Designing an antibody Fv against a DUF4177 domain-containing protein

The target is a DUF4177 domain-containing protein from Catenuloplanes, possibly a single domain of it: MATRQSPEEIVATRQVSAGAVLEGRADLRFYHYRHLAVLSDGTVEPERLARLIAAVEHLDAYGWELVTLSPSTDARRLIAILRRRSLG

The starting Fv, numbered sequentially along its heavy (H:) and light (L:) chains: VH: QVQLQESGAELVRPGASVKLSCKASGYGSNGGEFNWVKQRPGQGLEWIGNIDPYDDKTNYNQKFKDKATLTVDKSSNTAYIQLSSPTSEDSAVYYCTRVHLLHYYWGQGTTLTVSA VL: DIQLTQSPALMSASPGEKVTMTCSASSSVLALYWYQQKPRSSPKPWIYLASNLESGVPARFSGSGSGTSYSLTISSMEAEDAATYYCQQDDYTSLTFGGGTKLELK

The predicted pose of the binder on its target:
């Protein structure tokens, strides 16, 4: 079960975990920035890419489009950078 | 998209306790707090309170904390508001709304009429 | 508690007129939202985070502001825009609504 991320933590770090997104615990109501990072869960998971893509697809249904996907610098996580599709 | 289905209209006598429900469903409906909002005919919107299904934490508008009790059944994804000792002042439309990500989703409203 | 004051409480506009209504907060707001409500209907989310239009909202609508001062603007009034508009803030703990601005077609 993914740890709940507070809205303040998400604003400060500009990132959410894929698990938080999939479990409905990603609270973006104070998130004013156009771009958001979604990070894969954990350090070792056989399903980390599949879960990350599922989270990306969930956010896509709510107006976030995938811009790029890359490994982190230590390659322990995958990072998806999303952009809000409509800013008014 | 998140969908909220509220219970049907209610007609109650003064003093008879009433419990209204709000069932969440649809893609993305498995988290986020429920809020309840009151609107009397021709009047504005009044926030009653909220409840977070994660930990059952509640926050109440002080005006309503002796009137309303908020609960949630996580297994059925349903929030409840119980109104104690209803009077004619409680006759209103009661909306539930729930945040998911950046957006608020609203139920259709439940009309409560307290006949006196 | 943050108080939201909407002005004017009531206004009229002819088709084609520019409409501007305001929402003033007693202290800085973290997140501000706008709703449109027509009779016998639930409030409809209209603008989120002060300036972003909800899906399906006509491009003639815009929102602006920060801190304690916010506005909703309709560049060219249409008959279907007659409604009551509410601003709302969210401070993570509670919601606060403004008193509303009723916009009538003249």
């Amino acid at each position: 079960m993914a740890t709940r991320q507070s809205p303040e933590e998400i604003v400060a770090t500009r990132q959410v975990s894929a698990g938080a997104v999939l479990e409905g615990r990603a609270d973006l109501r104070f998130y004013h920035y156009r771009h958001l990072a979604v990070l894969s869960d954990g350090t070792v998971e056989p399903e980390r890419l599949a879960r990350l893509i599922a989270a990306v697809e969930h956010l896509d249904a709510y107006g976030w489009e995938l811009v790029t996907l890359s490994p982190s610098t230590d390659a322990r996580r995958l990072i998806a950078i999303l952009r809000r599709r409509s800013l008014g | 998209q998140v969908q909220l289905q509220e219970s049907g209209a209610e007609l109650v006598r003064p003093g008879a306790s009433v419990k209204l429900s709000c069932k969440a469903s649809g893609y993305g409906s498995n988290g986020g707090e429920f809020n309840w909002v009151k609107q009397r005919p021709g009047q504005g919107l009044e926030w009653i309170g909220n409840i977070d299904p994660y930990d059952d934490k509640t926050n109440y508008n002080q005006k309503f904390k002796d009137k309303a009790t908020l609960t949630v059944d996580k297994s059925s994804n349903t929030a409840y508001i119980q109104l104690s000792s209803p009077t004619s002042e409680d006759s209103a439309v009661y909306y539930c709304t729930r945040v998911h990500l950046l957006h608020y989703y609203w139920g259709q409203g439940t009309t409560l009429t307290v006949s006196a | 508690d943050i108080q939201l004051t909407q002005s004017p409480a009531l206004m009229s506009a002819s088709p084609g007129e520019k409409v501007t209504m305001t929402c003033s907060a007693s202290s800085s707001v973290l997140a501000l939202y706008w709703y449109q409500q027509k009779p016998r209907s639930s409030p409809k989310p209209w603008i989120y985070l002060a300036s972003n239009l909800e899906s399906g909202v006509p491009a003639r609508f815009s929102g602006s502001g920060s801190g304690t001062s916010y506005s909703l603007t309709i560049s060219s009034m249409e008959a279907e825009d007659a409604a009551t508009y509410y601003c709302q803030q969210d401070d993570y703990t509670s919601l606060t609504f403004g008193g509303g601005t009723k916009l009538e077609l003249k």

All structures and binding outcomes here are computed predictions, and none comes from an assay.

1. Problem: L:L49, in CDR-L2, rests against H32 of the target (target residues carry no prefix). What does L:L49→F do to the starting design? Solution: Predicted binding is weaker, and the starting sequence remains the working design. The variant cannot be placed reliably on the target, so its contacts are unknown. A rigid aromatic ring may be too bulky for the space leucine occupies.

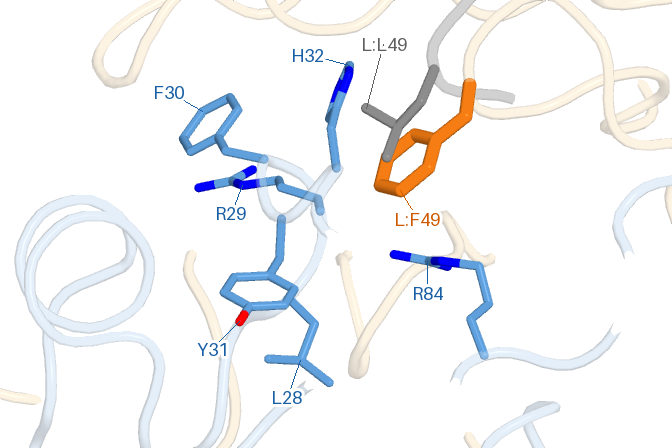
L:L49→F near target F30, Y31 and H32, with the old side chain gray, the new one orange and target residues blue. Dashes in these pictures mark polar contacts in a single prediction; a bond that most other predictions lack is treated as absent in the text.

2. Problem: H:G32, in CDR-H1, only grazes G24, while L:D90, in CDR-L3, lies against F30 and forms a salt bridge with R29. How does H:G32→R/L:D90→P fare? Solution: The modelled interface improves greatly, and this becomes the working design. The arginine lies along G24 and R25 and pairs with D27, though it comes near the like charge of R29. Proline gives up the salt bridge but still touches R29 and F30. Nearby, H:D52 switches from R4 to R25. The new charge pair and a stiffer CDR-L3 could both help, but this variant cannot separate them.

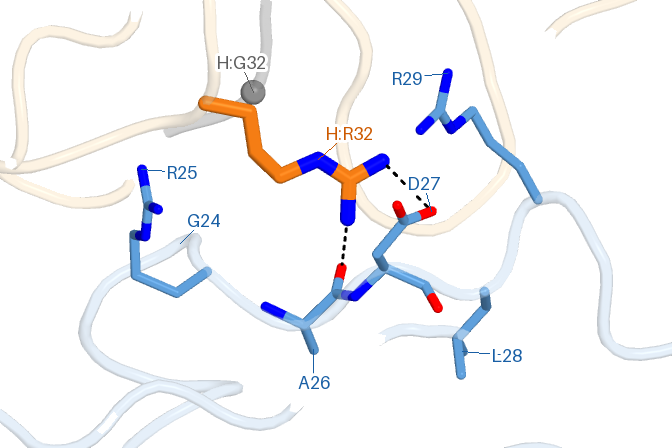
H:G32→R beside target G24, R25, D27 and R29.

3. Problem: H:R32 now pairs with D27, and L:L95, in CDR-L3, just brushes R29. What follows from H:R32→G/L:L95→E? Solution: Computed binding is essentially unchanged, and the working design stays. Glycine loses the D27 pairing but makes a backbone hydrogen bond with G24, while glutamate forms a salt bridge with R29. These gains may offset the loss, although neither substitution is tested alone.

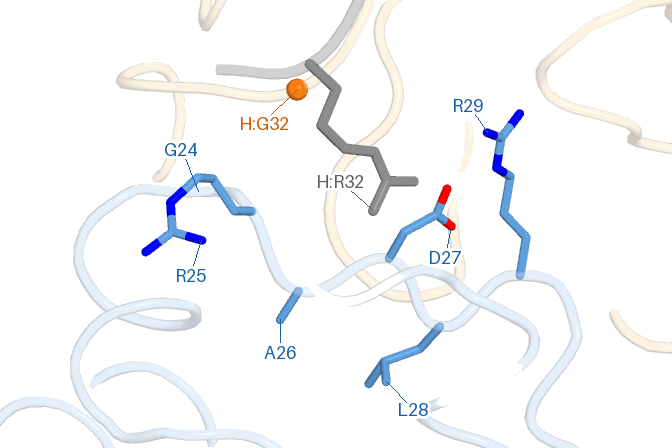
H:R32→G beside target G24, R25, D27 and R29.

4. Problem: H:L101, in CDR-H3, nestles among L28, L59 and Y62 and makes a backbone hydrogen bond with L28. L:P90 touches R29 and F30. What is the effect of H:L101→M/L:P90→L? Solution: The variant is expected to be a much weaker binder and is dropped. No dependable binding arrangement emerges. Methionine may fit the hydrophobic patch less snugly, or leucine may loosen or crowd CDR-L3, and either could be responsible.

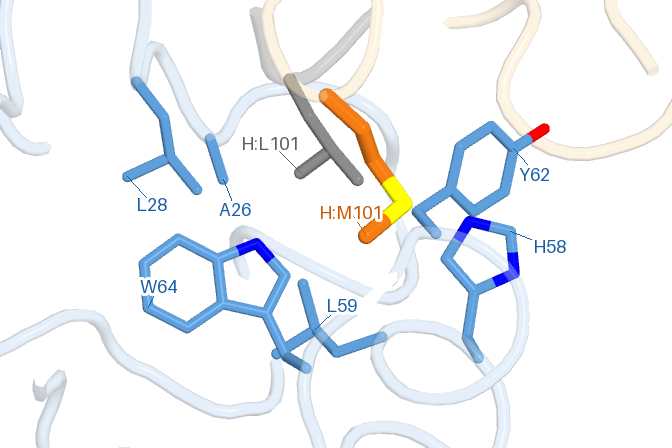
H:L101→M, laid onto the working design's pose, among target L28, H58, L59 and Y62.

5. Problem: H:V99, in CDR-H3, sits against R29. What happens with H:V99→P? Solution: Predicted binding is stronger, and the proline is carried forward. It keeps the R29 contact, while H:L101 gains a backbone hydrogen bond with R29 and H:L102 reaches W64. Because proline restricts the backbone, it probably holds the loop in a shape that suits the target.

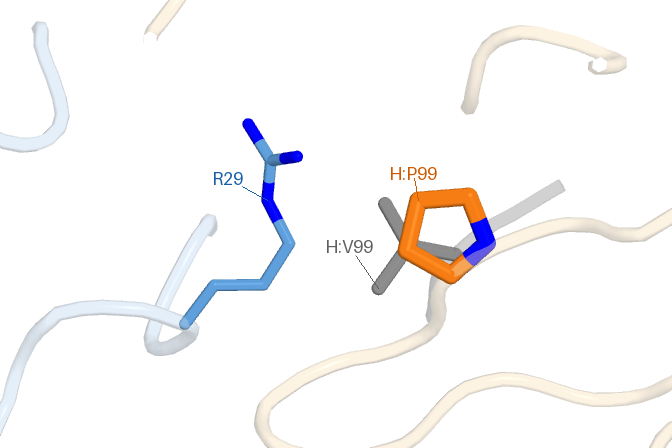
H:V99→P next to target R29.

6. Problem: H:N30, in CDR-H1, makes only glancing contact with E23 and G24. Does H:N30→T matter? Solution: Computed binding holds about level, so asparagine stays. Threonine leans on R25, and its backbone hydrogen-bonds to that of E23. Such contacts on a target loop may do little more than replace interactions with water.

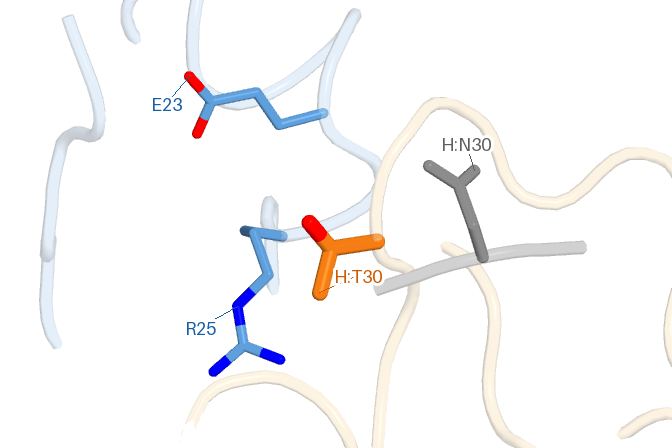
H:N30→T near target E23 and R25.

7. Problem: H:R32 touches G24 and pairs with D27, close to the positive R29. How does H:R32→H compare? Solution: Computed binding goes down sharply, and arginine is retained. Histidine touches R25 and D27 but forms no salt bridge. Shorter and mostly uncharged, it is probably a poor partner for D27. Unlike in variant 3, no new charge pair is on hand to compensate.

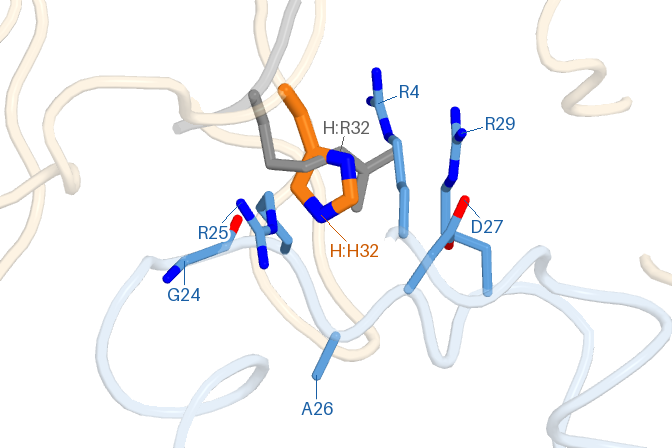
H:R32→H beside target R25, D27 and R29.

8. Problem: The framework residue L:Y48 lies just within reach of R84. What comes of L:Y48→L? Solution: The substitution is predicted to impair binding and is not kept. Leucine has no lasting contact with the target. So faint a lost contact hardly explains the result, and the tyrosine may instead support the neighbouring binding loops.

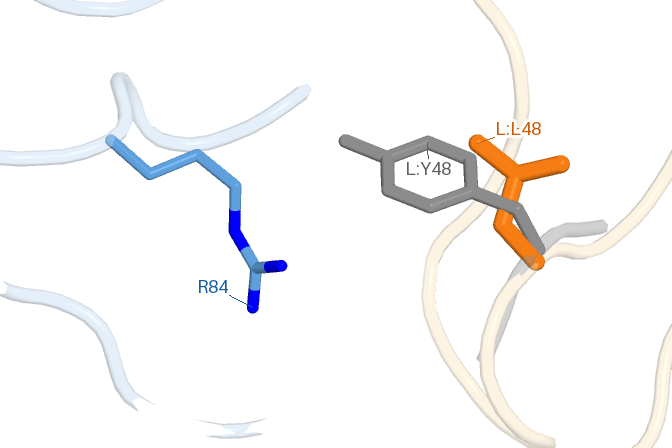
L:Y48→L near target R84.

9. Problem: H:L101 contacts L28, L59 and Y62, with backbone hydrogen bonds to L28 and R29. Its neighbour H:L102 lies against L28 and W64. What does H:L101→Q/H:L102→M do? Solution: The modelled interface deteriorates badly, and both leucines stay. Glutamine hydrogen-bonds to H58 and still meets Y62, but loses the side-chain contacts with L28 and L59 and the backbone bond to R29. Methionine keeps the old partners. A polar amide on a hydrophobic patch is the likelier cause, though the pairing leaves this unproven.

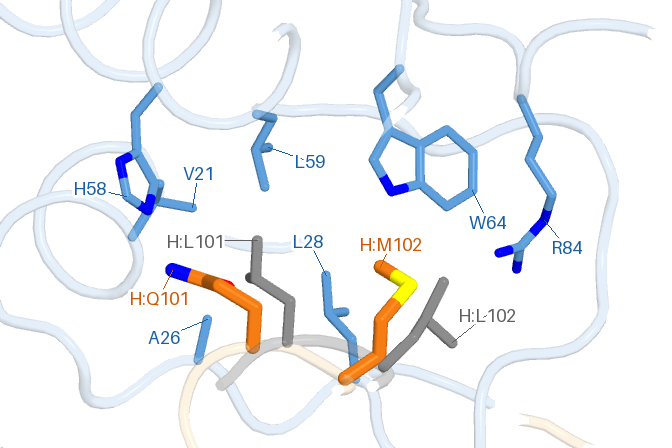
H:L101→Q/H:L102→M among target L28, H58, L59 and W64.

10. Problem: H:R32 still bridges to D27 and touches G24. What is the result of H:R32→S? Solution: Predicted binding is weaker, so the working design stands. Serine only skims G24 and R25, which again suggests that losing the D27 pairing is costly when nothing replaces it. The contacts do not show why histidine costs more.

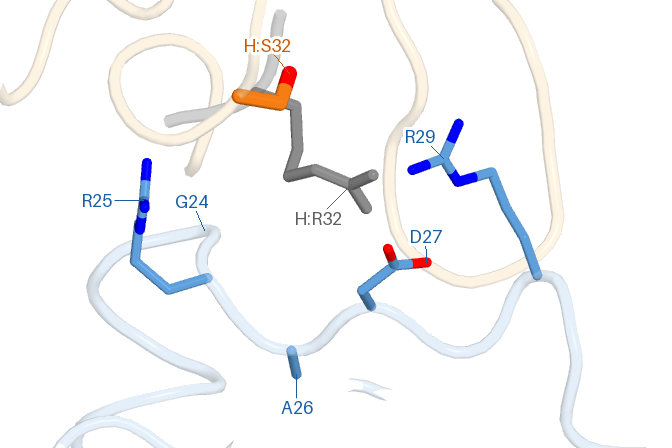
H:R32→S beside target G24, R25 and D27.

11. Problem: H:L102 makes hydrophobic contact with L28 and W64. How does H:L102→D fare? Solution: It is predicted to improve binding and joins the working design. Aspartate leaves W64, stays against L28 and forms a salt bridge with R84, on a target strand. H:Y27 also gains hydrogen bonds to the backbone of V21 and L22, while H:L101 loses its backbone bond to R29. H:102 seems to lie at the rim of the hydrophobic patch, where an acid can exploit a nearby arginine.

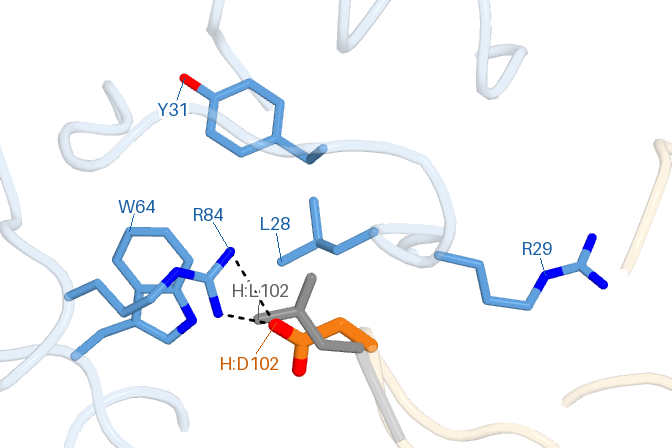
H:L102→D near target L28, W64 and R84.

12. Problem: H:G28, in CDR-H1, is in marginal contact with L22 and E23. What changes with H:G28→P? Solution: Predicted binding hardly moves, and glycine remains. Proline settles against L22, G24 and H58, but H:Y27 loses its hydrogen bonds to V21 and L22. The loop appears to trade one set of contacts for another of similar worth.

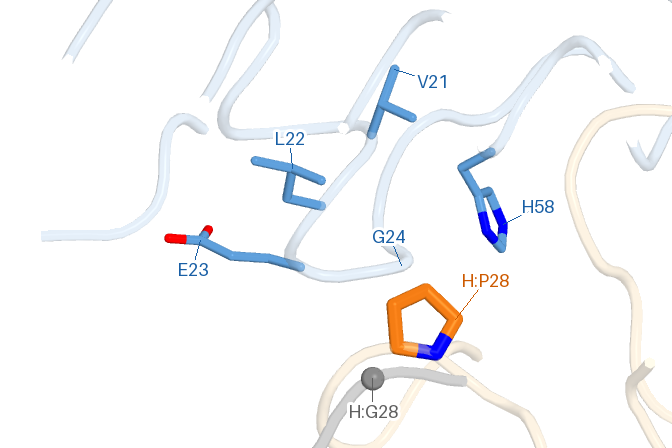
H:G28→P near target L22, G24 and H58.

13. Problem: In the present working design, H:N30 lightly brushes E23 and R25. What does H:N30→T do in this setting? Solution: Computed binding again stays about the same, and the substitution is left out. Threonine makes the same contacts with E23 and R25 as in variant 6, while H:Y27 lets go of G24 and its hydrogen bond to V21. The position seems indifferent between these small polar residues.

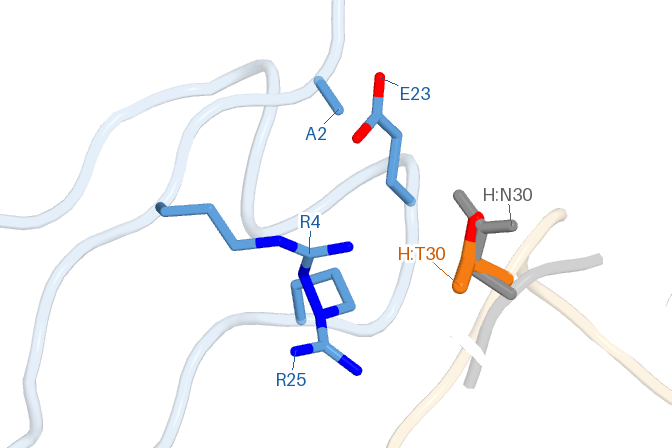
H:N30→T near target R4, E23 and R25.

14. Problem: H:Y27, in CDR-H1, hydrogen-bonds to the backbone of V21 and L22 and lies against those residues, G24 and H58. What follows from H:Y27→F? Solution: The modelled interface is about as good as before, and tyrosine is kept. Lacking the hydroxyl, phenylalanine only grazes E23 and G24. H:S29 and H:N30 pick up backbone hydrogen bonds with E23, while H:G31, H:D52 and H:Y54 lose their hold on R25. CDR-H1 apparently has several comparable ways to meet the target.

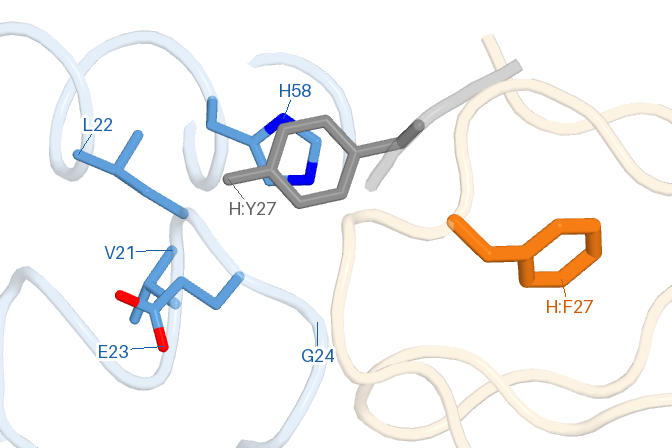
H:Y27→F near target V21, L22, E23 and G24.

15. Problem: L:A31, in CDR-L1, touches F30, and L:N52, in CDR-L2, barely reaches R84. How does L:A31→S/L:N52→R compare? Solution: Predicted binding is much the same, and neither substitution is adopted. Serine keeps F30 and adds a hydrogen bond to the backbone of R29. Arginine presses against R84, bringing like charges together, and H:Y27 loses its hydrogen bonds. Gains and penalties may cancel, or each may be small.

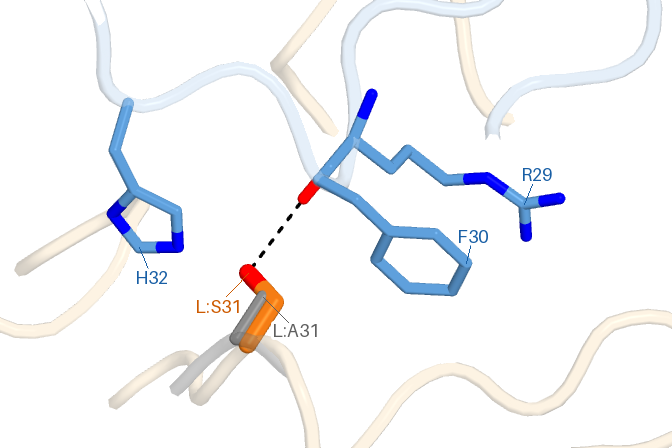
L:A31→S near target R29, F30 and H32.

The best design is variant 11, which carries H:G32→R/H:V99→P/H:L102→D/L:D90→P. It has a confidently modelled interface and is expected to be a much stronger binder than the start.

Its sequence is: VH: QVQLQESGAELVRPGASVKLSCKASGYGSNGREFNWVKQRPGQGLEWIGNIDPYDDKTNYNQKFKDKATLTVDKSSNTAYIQLSSPTSEDSAVYYCTRPHLDHYYWGQGTTLTVSA VL: DIQLTQSPALMSASPGEKVTMTCSASSSVLALYWYQQKPRSSPKPWIYLASNLESGVPARFSGSGSGTSYSLTISSMEAEDAATYYCQQPDYTSLTFGGGTKLELK

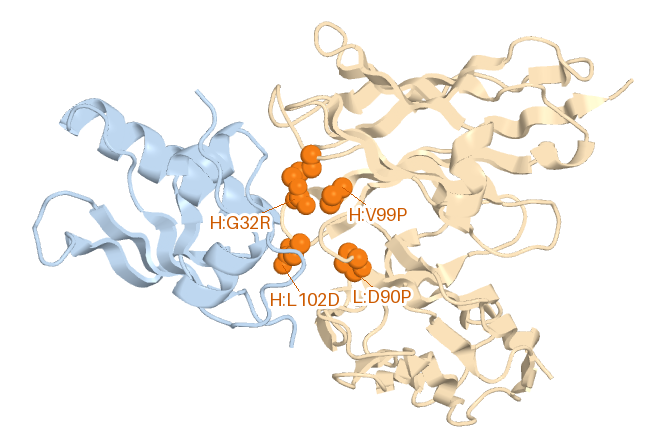
The final complex, with the target pale blue, the binder pale orange and side chains that differ from the start as orange spheres.

The predictions favor a binder that combines a hydrophobic anchor with well-placed charges. Leucine at H:101 fills the patch between target loop residue L28 and helix residues L59 and Y62, while H:H100 hydrogen-bonds to H58. Around this anchor, arginine at H:32 meets D27, and acids meet the target's arginines: H:E33 with R29, H:D52 with R25 and H:D102 with R84. Proline is favored at H:99, probably for loop shape, and accompanies the large predicted gain at L:90, though it is never tested alone there. The light chain surrounds F30 with L:L30, L:A31, L:L49, L:P90 and L:Y92.

The predictions disfavor histidine or serine at H:32, phenylalanine at L:49 and leucine in place of L:Y48. Replacing H:L101 also looks risky, although both such variants carry a second substitution. The substitutions tried at H:27, H:28 and H:30 rearrange contacts with little effect on computed binding, so an added contact alone is no reason to keep a change.